Mutations in a nanobody directed at thiosulfate sulfurtransferase

The target was a thiosulfate sulfurtransferase from Robiginitomaculum sp., and the sequence used may represent one domain of the protein. The site spanned helices and loops, with a patch of aromatic and methionine side chains lying beside a group of charged and polar ones.

Target sequence: MLCLQFRHDMKSRHVNVYEAQELLKTTPDMVVLDLRTADEFEMFYIVDAVNLDCESEFFERRINQLDRDVPYLIHCHSGGRSIKVLELFKEHGFKNITHMDGGLREWMHTELPLISNWSI

Starting nanobody (VHH) sequence: QVQLQESGGGLVQAGGSLRLSCAASGRTSSIELMGWFRQAPGKEREFVAAIIWGTGSTNYADSVKGRFTISRDNAKNTVYLQMNSLKPEDTAVYYCAAAAEGSDYYLEVYWGQGTQVTVSS

This is the structural model for those sequences.
Amino acid sequence: MLCLQFRHDMKSRHVNVYEAQELLKTTPDMVVLDLRTADEFEMFYIVDAVNLDCESEFFERRINQLDRDVPYLIHCHSGGRSIKVLELFKEHGFKNITHMDGGLREWMHTELPLISNWSI
Amino acid sequence: QVQLQESGGGLVQAGGSLRLSCAASGRTSSIELMGWFRQAPGKEREFVAAIIWGTGSTNYADSVKGRFTISRDNAKNTVYLQMNSLKPEDTAVYYCAAAAEGSDYYLEVYWGQGTQVTVSS
Repeated sequence: MLCLQFRHDMKSRHVNVYEAQELLKTTPDMVVLDLRTADEFEMFYIVDAVNLDCESEFFERRINQLDRDVPYLIHCHSGGRSIKVLELFKEHGFKNITHMDGGLREWMHTELPLISNWSI
Repeated sequence: QVQLQESGGGLVQAGGSLRLSCAASGRTSSIELMGWFRQAPGKEREFVAAIIWGTGSTNYADSVKGRFTISRDNAKNTVYLQMNSLKPEDTAVYYCAAAAEGSDYYLEVYWGQGTQVTVSS
């Protein structure tokens, strides 16, 4: 059977919430980037996630400070914001970006680990 | 739009109990998280308790843990705050809050108008 792998190397990786959980278990260096606002993040977030508001005027500068060789899992609440900035990550030379489709909205309907700290 | 209406506040002696209710109406299917905050005179509004709507998972402020219990009734779109072993320092206006998804994939916070709880010594 002829292989078509050379046509697929340009696609961003997309996972659902359960695939994301498995990926986090098997990729200990993977960093979760939560692209929601700080106010949203403080309500609840995935354990060990780093908050980088993708609509902040400082967003591009902040991703520019990130290690390009680290694998990242990016998400927002439902996927709308995070999908819009996938191309920006690629333009900045990020080699291993995975998008969690469904965002925290889907994650919240599971038994998967979540920090809730609605304290502000 | 989500509208929240609190009820159940009042005057109670220290050591007593009260149960607050917060009924949600409007676009209630967009609610992901509900909770209670409180504000005493001259103080900032502070978190009390929250419940994740889908899982029922809860979180509490340290000052109320073991004394207060948040719960929900999905059929009525209502959350409750059972407050036991009340202390004078629990005196505050209690606000219901809901985090609900808006039209642009953001969670937005909606607030009730508050209900007064007064704990006399």

All structures and outcomes below were predicted rather than measured, and real binding may differ. Residues are numbered sequentially along each chain, not by an antibody scheme. Mutations always refer to the binder, and each variant was compared with its parent, the best design up to that point.

In the starting model, binder residues L33, F37, F47, A97, A99 and V109 surrounded target W118. Binder CDR3 also reached the polar part of the site, including target E40, E55, H77, R81 and R105, while CDR2 lay against target M108 and H109.

The first variant was L33->A + Y105->V. In CDR1, L33 had rested on target M43, F44 and W118, and in CDR3 the backbone of Y105 had hydrogen-bonded to target R81. Computed binding went up sharply, and this variant became the parent. A33 still touched target F44 and W118, whereas V105 only grazed the surface. Binder A50 now reached target W118, I52 reached target F44, and E101 hydrogen-bonded to target H77, although E32 and L107 lost some packing. A smaller residue at position 33 may have let the target's aromatic rings settle closer, but this variant alone could not separate the two mutations.

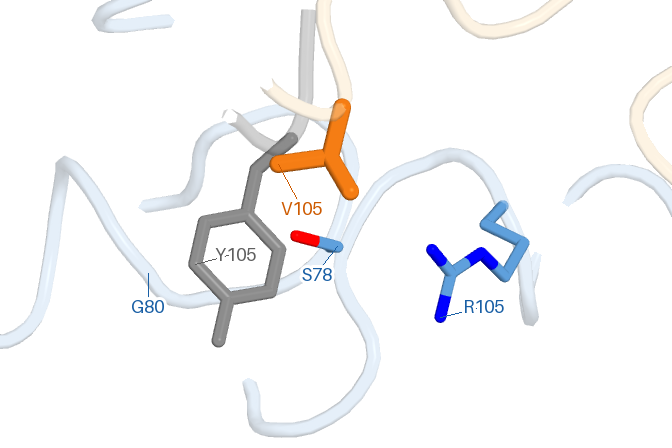
The Y105->V mutation near target S78, G80 and R105, with the old side chain in gray, the new one in orange and target residues in blue. The close-ups each come from a single predicted structure, whose polar contacts are dashed; the text follows the consensus of the predictions, so the two can differ.

L107->D replaced a CDR3 leucine that lay against target M43 and H77 and made a backbone hydrogen bond to target E40. The mutation was computed to be highly unfavorable. The aspartate hydrogen-bonded to target H77 but sat near the like charge of target E40, and the binder shifted, its F37 leaving target W118 and I120. Lost hydrophobic packing and charge repulsion probably both contributed.

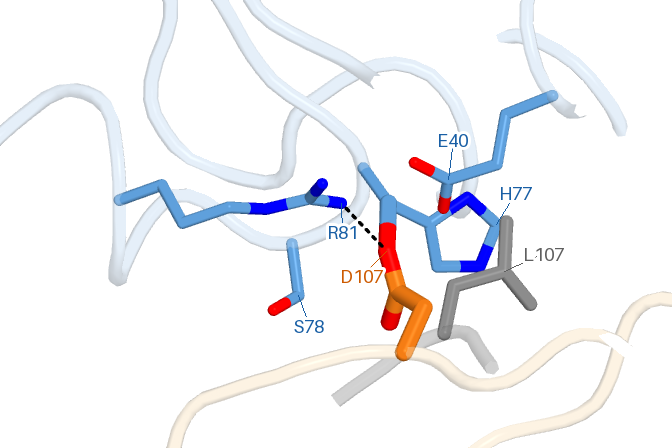
L107->D among target E40, H77, S78 and R81, with the parent superimposed on the new pose.

V105->Y restored the original tyrosine where valine had made only glancing contact with target E40, H77, S78, R81 and R105. Computed binding was essentially unchanged, and V105 was retained. The tyrosine likewise skimmed the surface, and binder E101 lost its hydrogen bond to target H77. Since this variant differed from the start only by L33->A, the earlier gain could be assigned to the alanine.

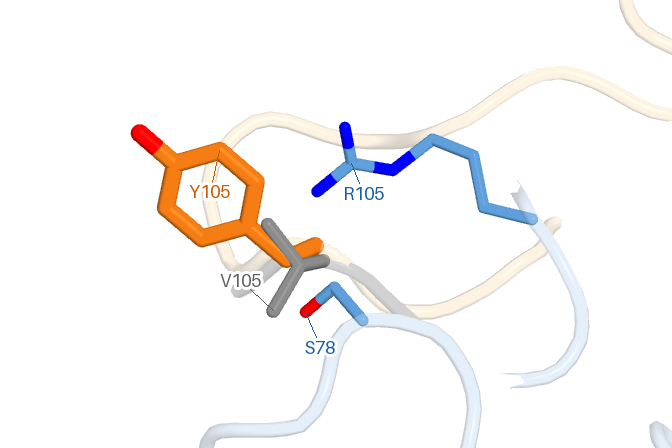
V105->Y beside target S78 and R105.

In E32->L + I52->D, the CDR1 glutamate had hydrogen-bonded to target H109, and the CDR2 isoleucine had contacted target F44 and M108. The pair underperformed badly in silico, and the binder could not be placed reliably on the target. Putting a carboxylate against two hydrophobic side chains was a plausible cause, although removing the polar group at position 32 may also have mattered.

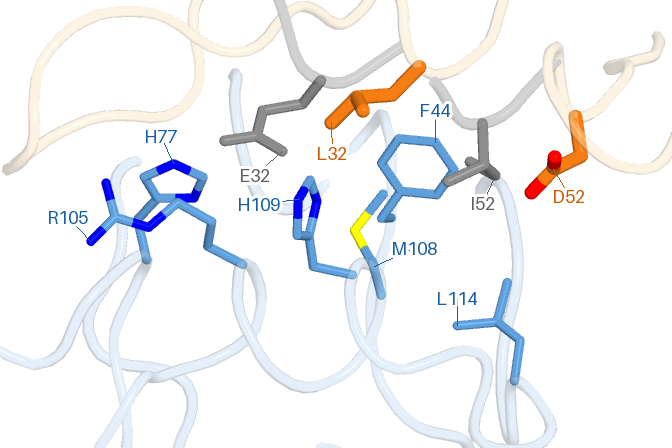
E32->L + I52->D with target F44, H77, M108 and H109.

A97->G + E101->K altered two CDR3 residues. A97 had touched target W118, while E101 had hydrogen-bonded to target H77 and formed a salt bridge with target R105. This variant was expected to be a much weaker binder, and its predicted complex was too uncertain to interpret. Lysine could have been repelled by target R105, and glycine removed a methyl group next to the target tryptophan, but neither effect was isolated.

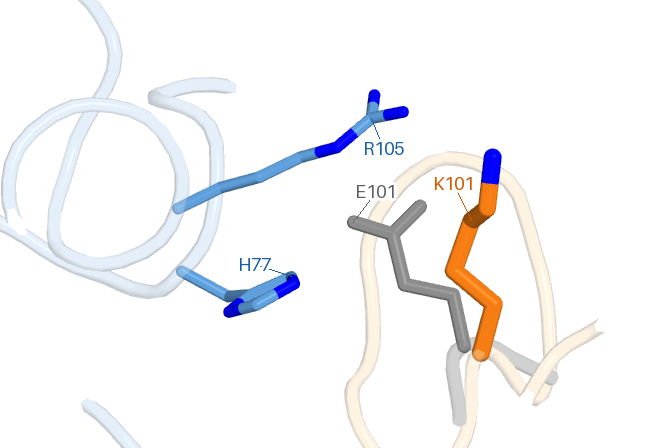
E101->K next to target H77 and R105.

E32->V exchanged the hydrogen-bond partner of target H109 for a small, branched, nonpolar residue. Computed binding went down. V32 leaned on target M108, and binder A99 and L107 gained contact with target F44, while binder A50 lost target W118. The added nonpolar contact apparently did not make up for losing a polar group near the target's histidines.

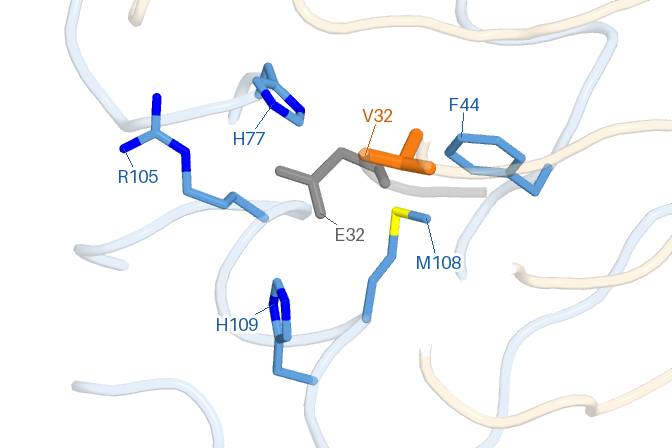
E32->V near target H77, R105, M108 and H109.

A33->E changed the alanine that sat against target F44 and W118. The substitution was computed to be strongly unfavorable, and no dependable binding arrangement emerged. Glutamate is both larger and charged, so it probably crowded the aromatic rings and would have been costly to bury away from water.

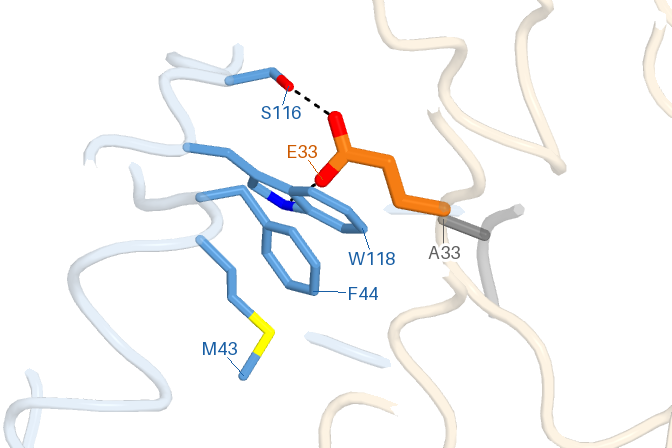
A33->E with target M43, F44, S116 and W118.

E101->L + V105->P replaced the glutamate that engaged target H77 and R105, together with the valine at the fringe of the interface. The variant performed on a par with the parent in silico and was not carried forward. L101 lay against target R105, and P105 remained peripheral. Meanwhile, binder E32 took up a hydrogen bond to target H77 and a salt bridge with target R105. This suggested that CDR1 could supply the polar interactions that CDR3 had given up.

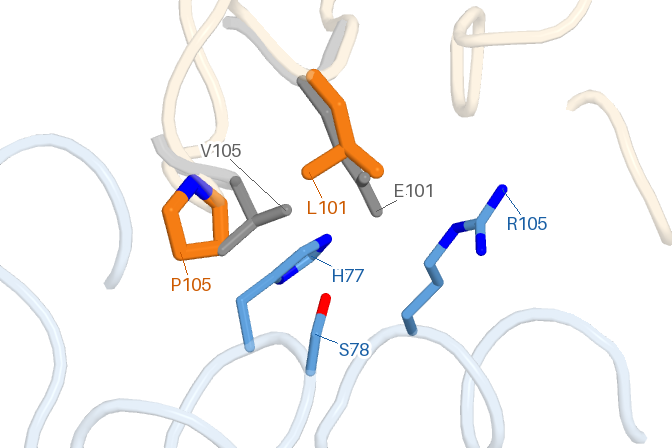
E101->L + V105->P near target H77, S78 and R105.

A33->V + Y106->R involved both parts of the site. A33 had contacted target F44 and W118, and Y106 in CDR3 had lain across target T37, E40, E55 and R81, hydrogen-bonding to E55. The variant was expected to be a weaker binder. V33 kept the alanine's partners, but binder I52 lost target F44. R106 formed a salt bridge with target E55 while lying close to the positive charge of target R81. Extra bulk at position 33, repulsion between the arginines, or both could have been responsible.

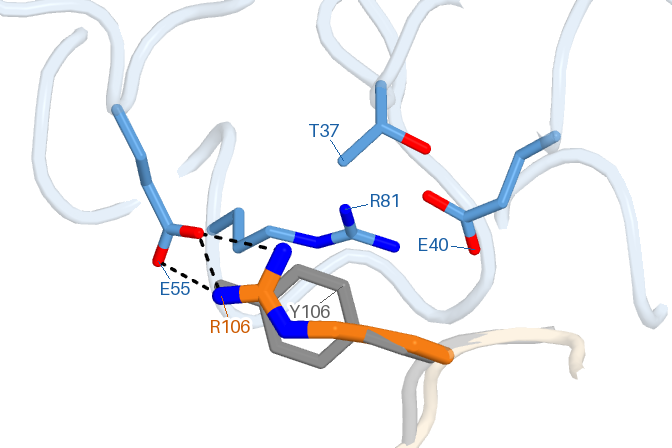
Y106->R among target T37, E40, E55 and R81.

E32->D shortened the side chain that hydrogen-bonded to target H109 by one methylene group. It outperformed the parent in silico and was carried forward. D32 hydrogen-bonded to target H77, formed a salt bridge with target R105 and touched target M108. The backbone of binder S29 also gained a hydrogen bond to target R105. Binder E101 gave up its polar bonds to target H77 and R105 and hydrogen-bonded to target S78 instead. The shorter side chain seemed to suit the spacing between CDR1 and target H77.

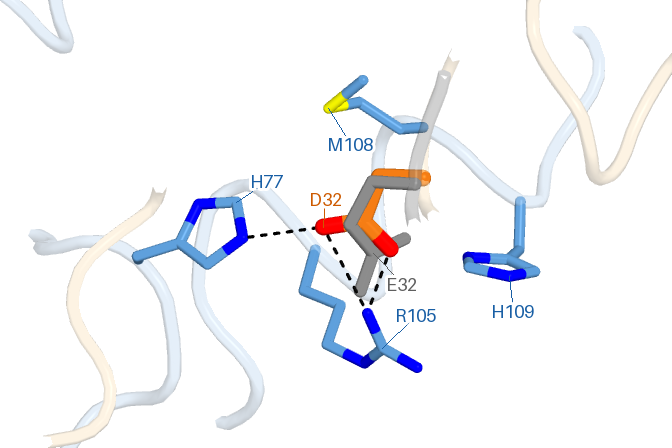
E32->D with target H77, R105, M108 and H109.

In I31->L + L107->F, the CDR1 isoleucine had only brushed target R105, whereas L107 had nestled among target E40, M43 and H77, its backbone hydrogen-bonded to E40. Computed binding fell steeply, leaving no well-defined complex. Given how little I31 touched, a poor fit of the phenyl ring at position 107 was the likelier explanation, though the mutations were not tested separately.

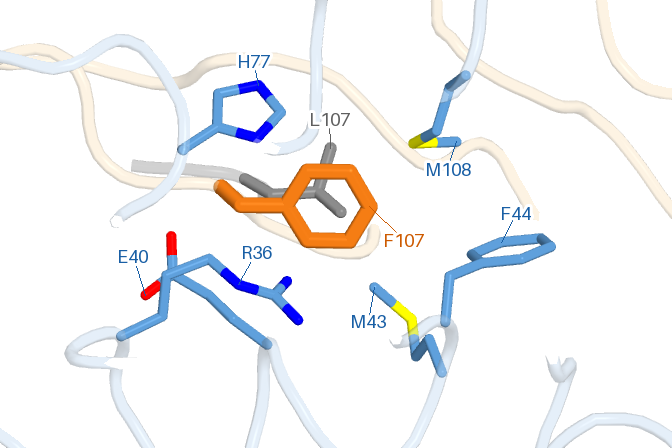
L107->F surrounded by target R36, E40, M43, F44 and H77.

S30->F + L107->Y changed the same leucine along with a CDR1 serine whose backbone hydrogen-bonded to target R105. The combination was computed to be very unfavorable, and the binder's position was uncertain. Tyrosine may have been too large for the space that leucine occupied, but the bulky residue at position 30 could also have disturbed CDR1.

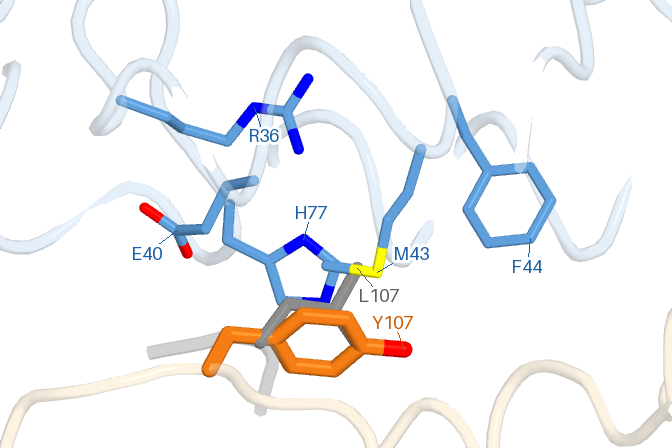
L107->Y near target R36, E40, M43, F44 and H77, with the variant superimposed on the parent's pose.

Y106->K replaced the tyrosine that hydrogen-bonded to target E55 and rested on target T37, E40 and R81. The variant was expected to be a stronger binder and became the parent. K106 formed a salt bridge with target E55 and stayed in contact with target E40 and R81. Attraction to the acidic residues presumably outweighed repulsion from the arginine. Binder R106 had made the same salt bridge earlier, so that variant's decline may have come from its accompanying A33->V or from arginine's bulkier charged group.

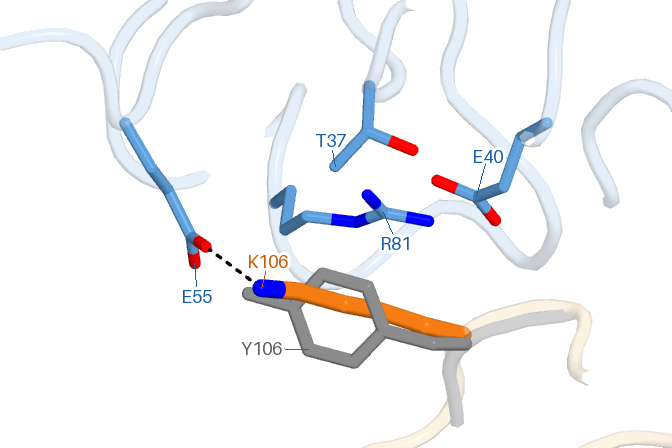
Y106->K among target T37, E40, E55 and R81.

L107->R put a positive charge where leucine contacted target E40, M43, F44 and H77. It underperformed by a wide margin in silico, and no trustworthy complex was obtained. Although target E40 offered an opposite charge, the result agreed with the other substitutions here in suggesting a snug, largely nonpolar space suited to leucine.

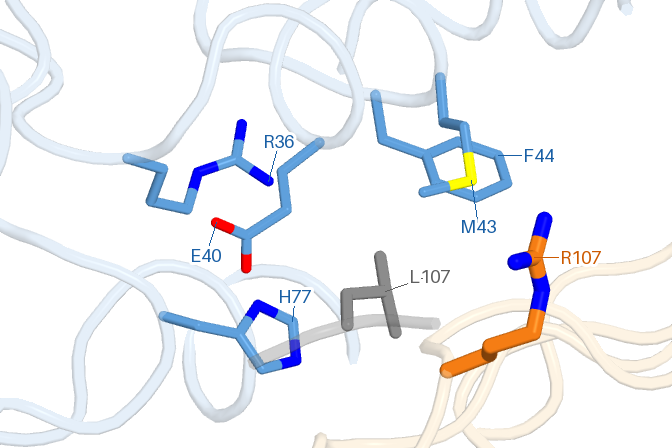
L107->R near target R36, E40, M43, F44 and H77, with the variant overlaid on the parent's pose.

D32->N neutralized the aspartate that interacted with target H77, R105 and M108. Computed binding held steady, and the parent kept D32. N32 preserved the hydrogen bond to target H77 but not the salt bridge. Binder E101 resumed its bonds to target H77 and R105, while binder S29 lost its backbone hydrogen bond. A short polar side chain therefore appeared to matter more than charge at position 32, at least with binder E101 available to pair with the arginine.

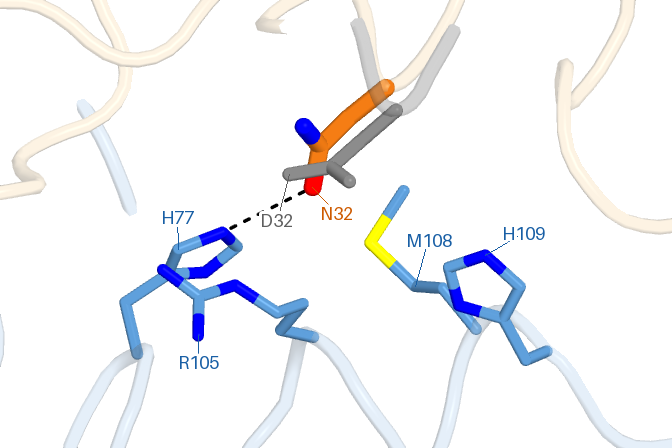
D32->N with target H77, R105, M108 and H109.

K106->E reversed the charge of the residue that paired with target E55 and lay against target E40 and R81. The mutation was computed to be unfavorable. E106 gained a salt bridge with target R81 but sat close to both target E40 and E55. These acidic neighbors probably outweighed the basic one, explaining the preference for lysine over glutamate.

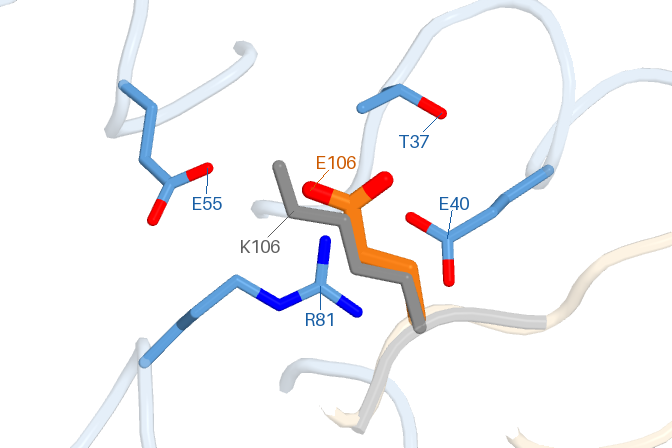
K106->E among target T37, E40, E55 and R81.

E101->D + V109->I made two conservative changes in CDR3. E101 had touched target H77 and hydrogen-bonded to target S78, and V109 had contacted target M43 and W118. The variant underperformed the parent in silico. D101 traded the glutamate's contacts for a salt bridge with target R105, and I109 kept target M43 but lost W118. Binder S29 also lost its hydrogen bond to target R105, and binder D32 its packing against that residue. Either the disturbed polar network or the poorer enclosure of the tryptophan could have explained the decline.

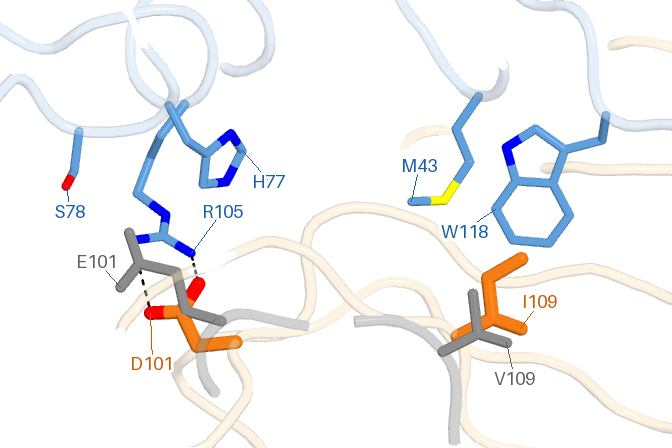
E101->D + V109->I with target M43, H77, S78, R105 and W118.

The best design overall carried E32->D + L33->A + Y105->V + Y106->K. It far outperformed the starting nanobody in silico, and its interface was predicted with confidence.

Final sequence: QVQLQESGGGLVQAGGSLRLSCAASGRTSSIDAMGWFRQAPGKEREFVAAIIWGTGSTNYADSVKGRFTISRDNAKNTVYLQMNSLKPEDTAVYYCAAAAEGSDVKLEVYWGQGTQVTVSS

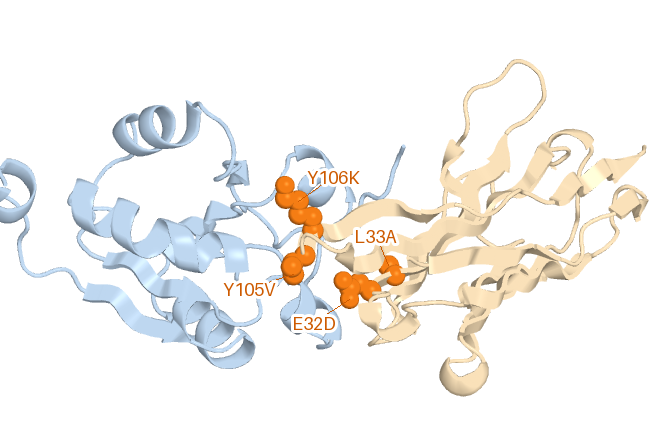
The whole final complex, with the target in pale blue, the binder in pale orange and the side chains that differ from the start as orange spheres.

Taken together, the predictions favored a close, nonpolar fit around target M43, F44 and W118. In the final model, binder F37, F47, A50, A97, A99 and V109 enclosed the tryptophan, while binder A33, I52 and L107 met the phenylalanine. Alanine at binder position 33 gave the largest computed gain, and leucine was preferred at 107, where every variant with a charged or aromatic replacement fared far worse. In the polar region, the predictions favored a short hydrogen-bonding residue, aspartate or asparagine, at binder position 32 facing target H77. They also favored an acidic partner for target R105, from binder position 32 or 101, and lysine at binder position 106 facing target E55. Binder position 105 tolerated varied side chains.

Single mutations argued against glutamate at binder position 33 or 106, valine at 32, and either charge at 107. Paired mutations suggested, less certainly, avoiding an acid at 52, a lysine at 101, and changes to the small residues lining target W118.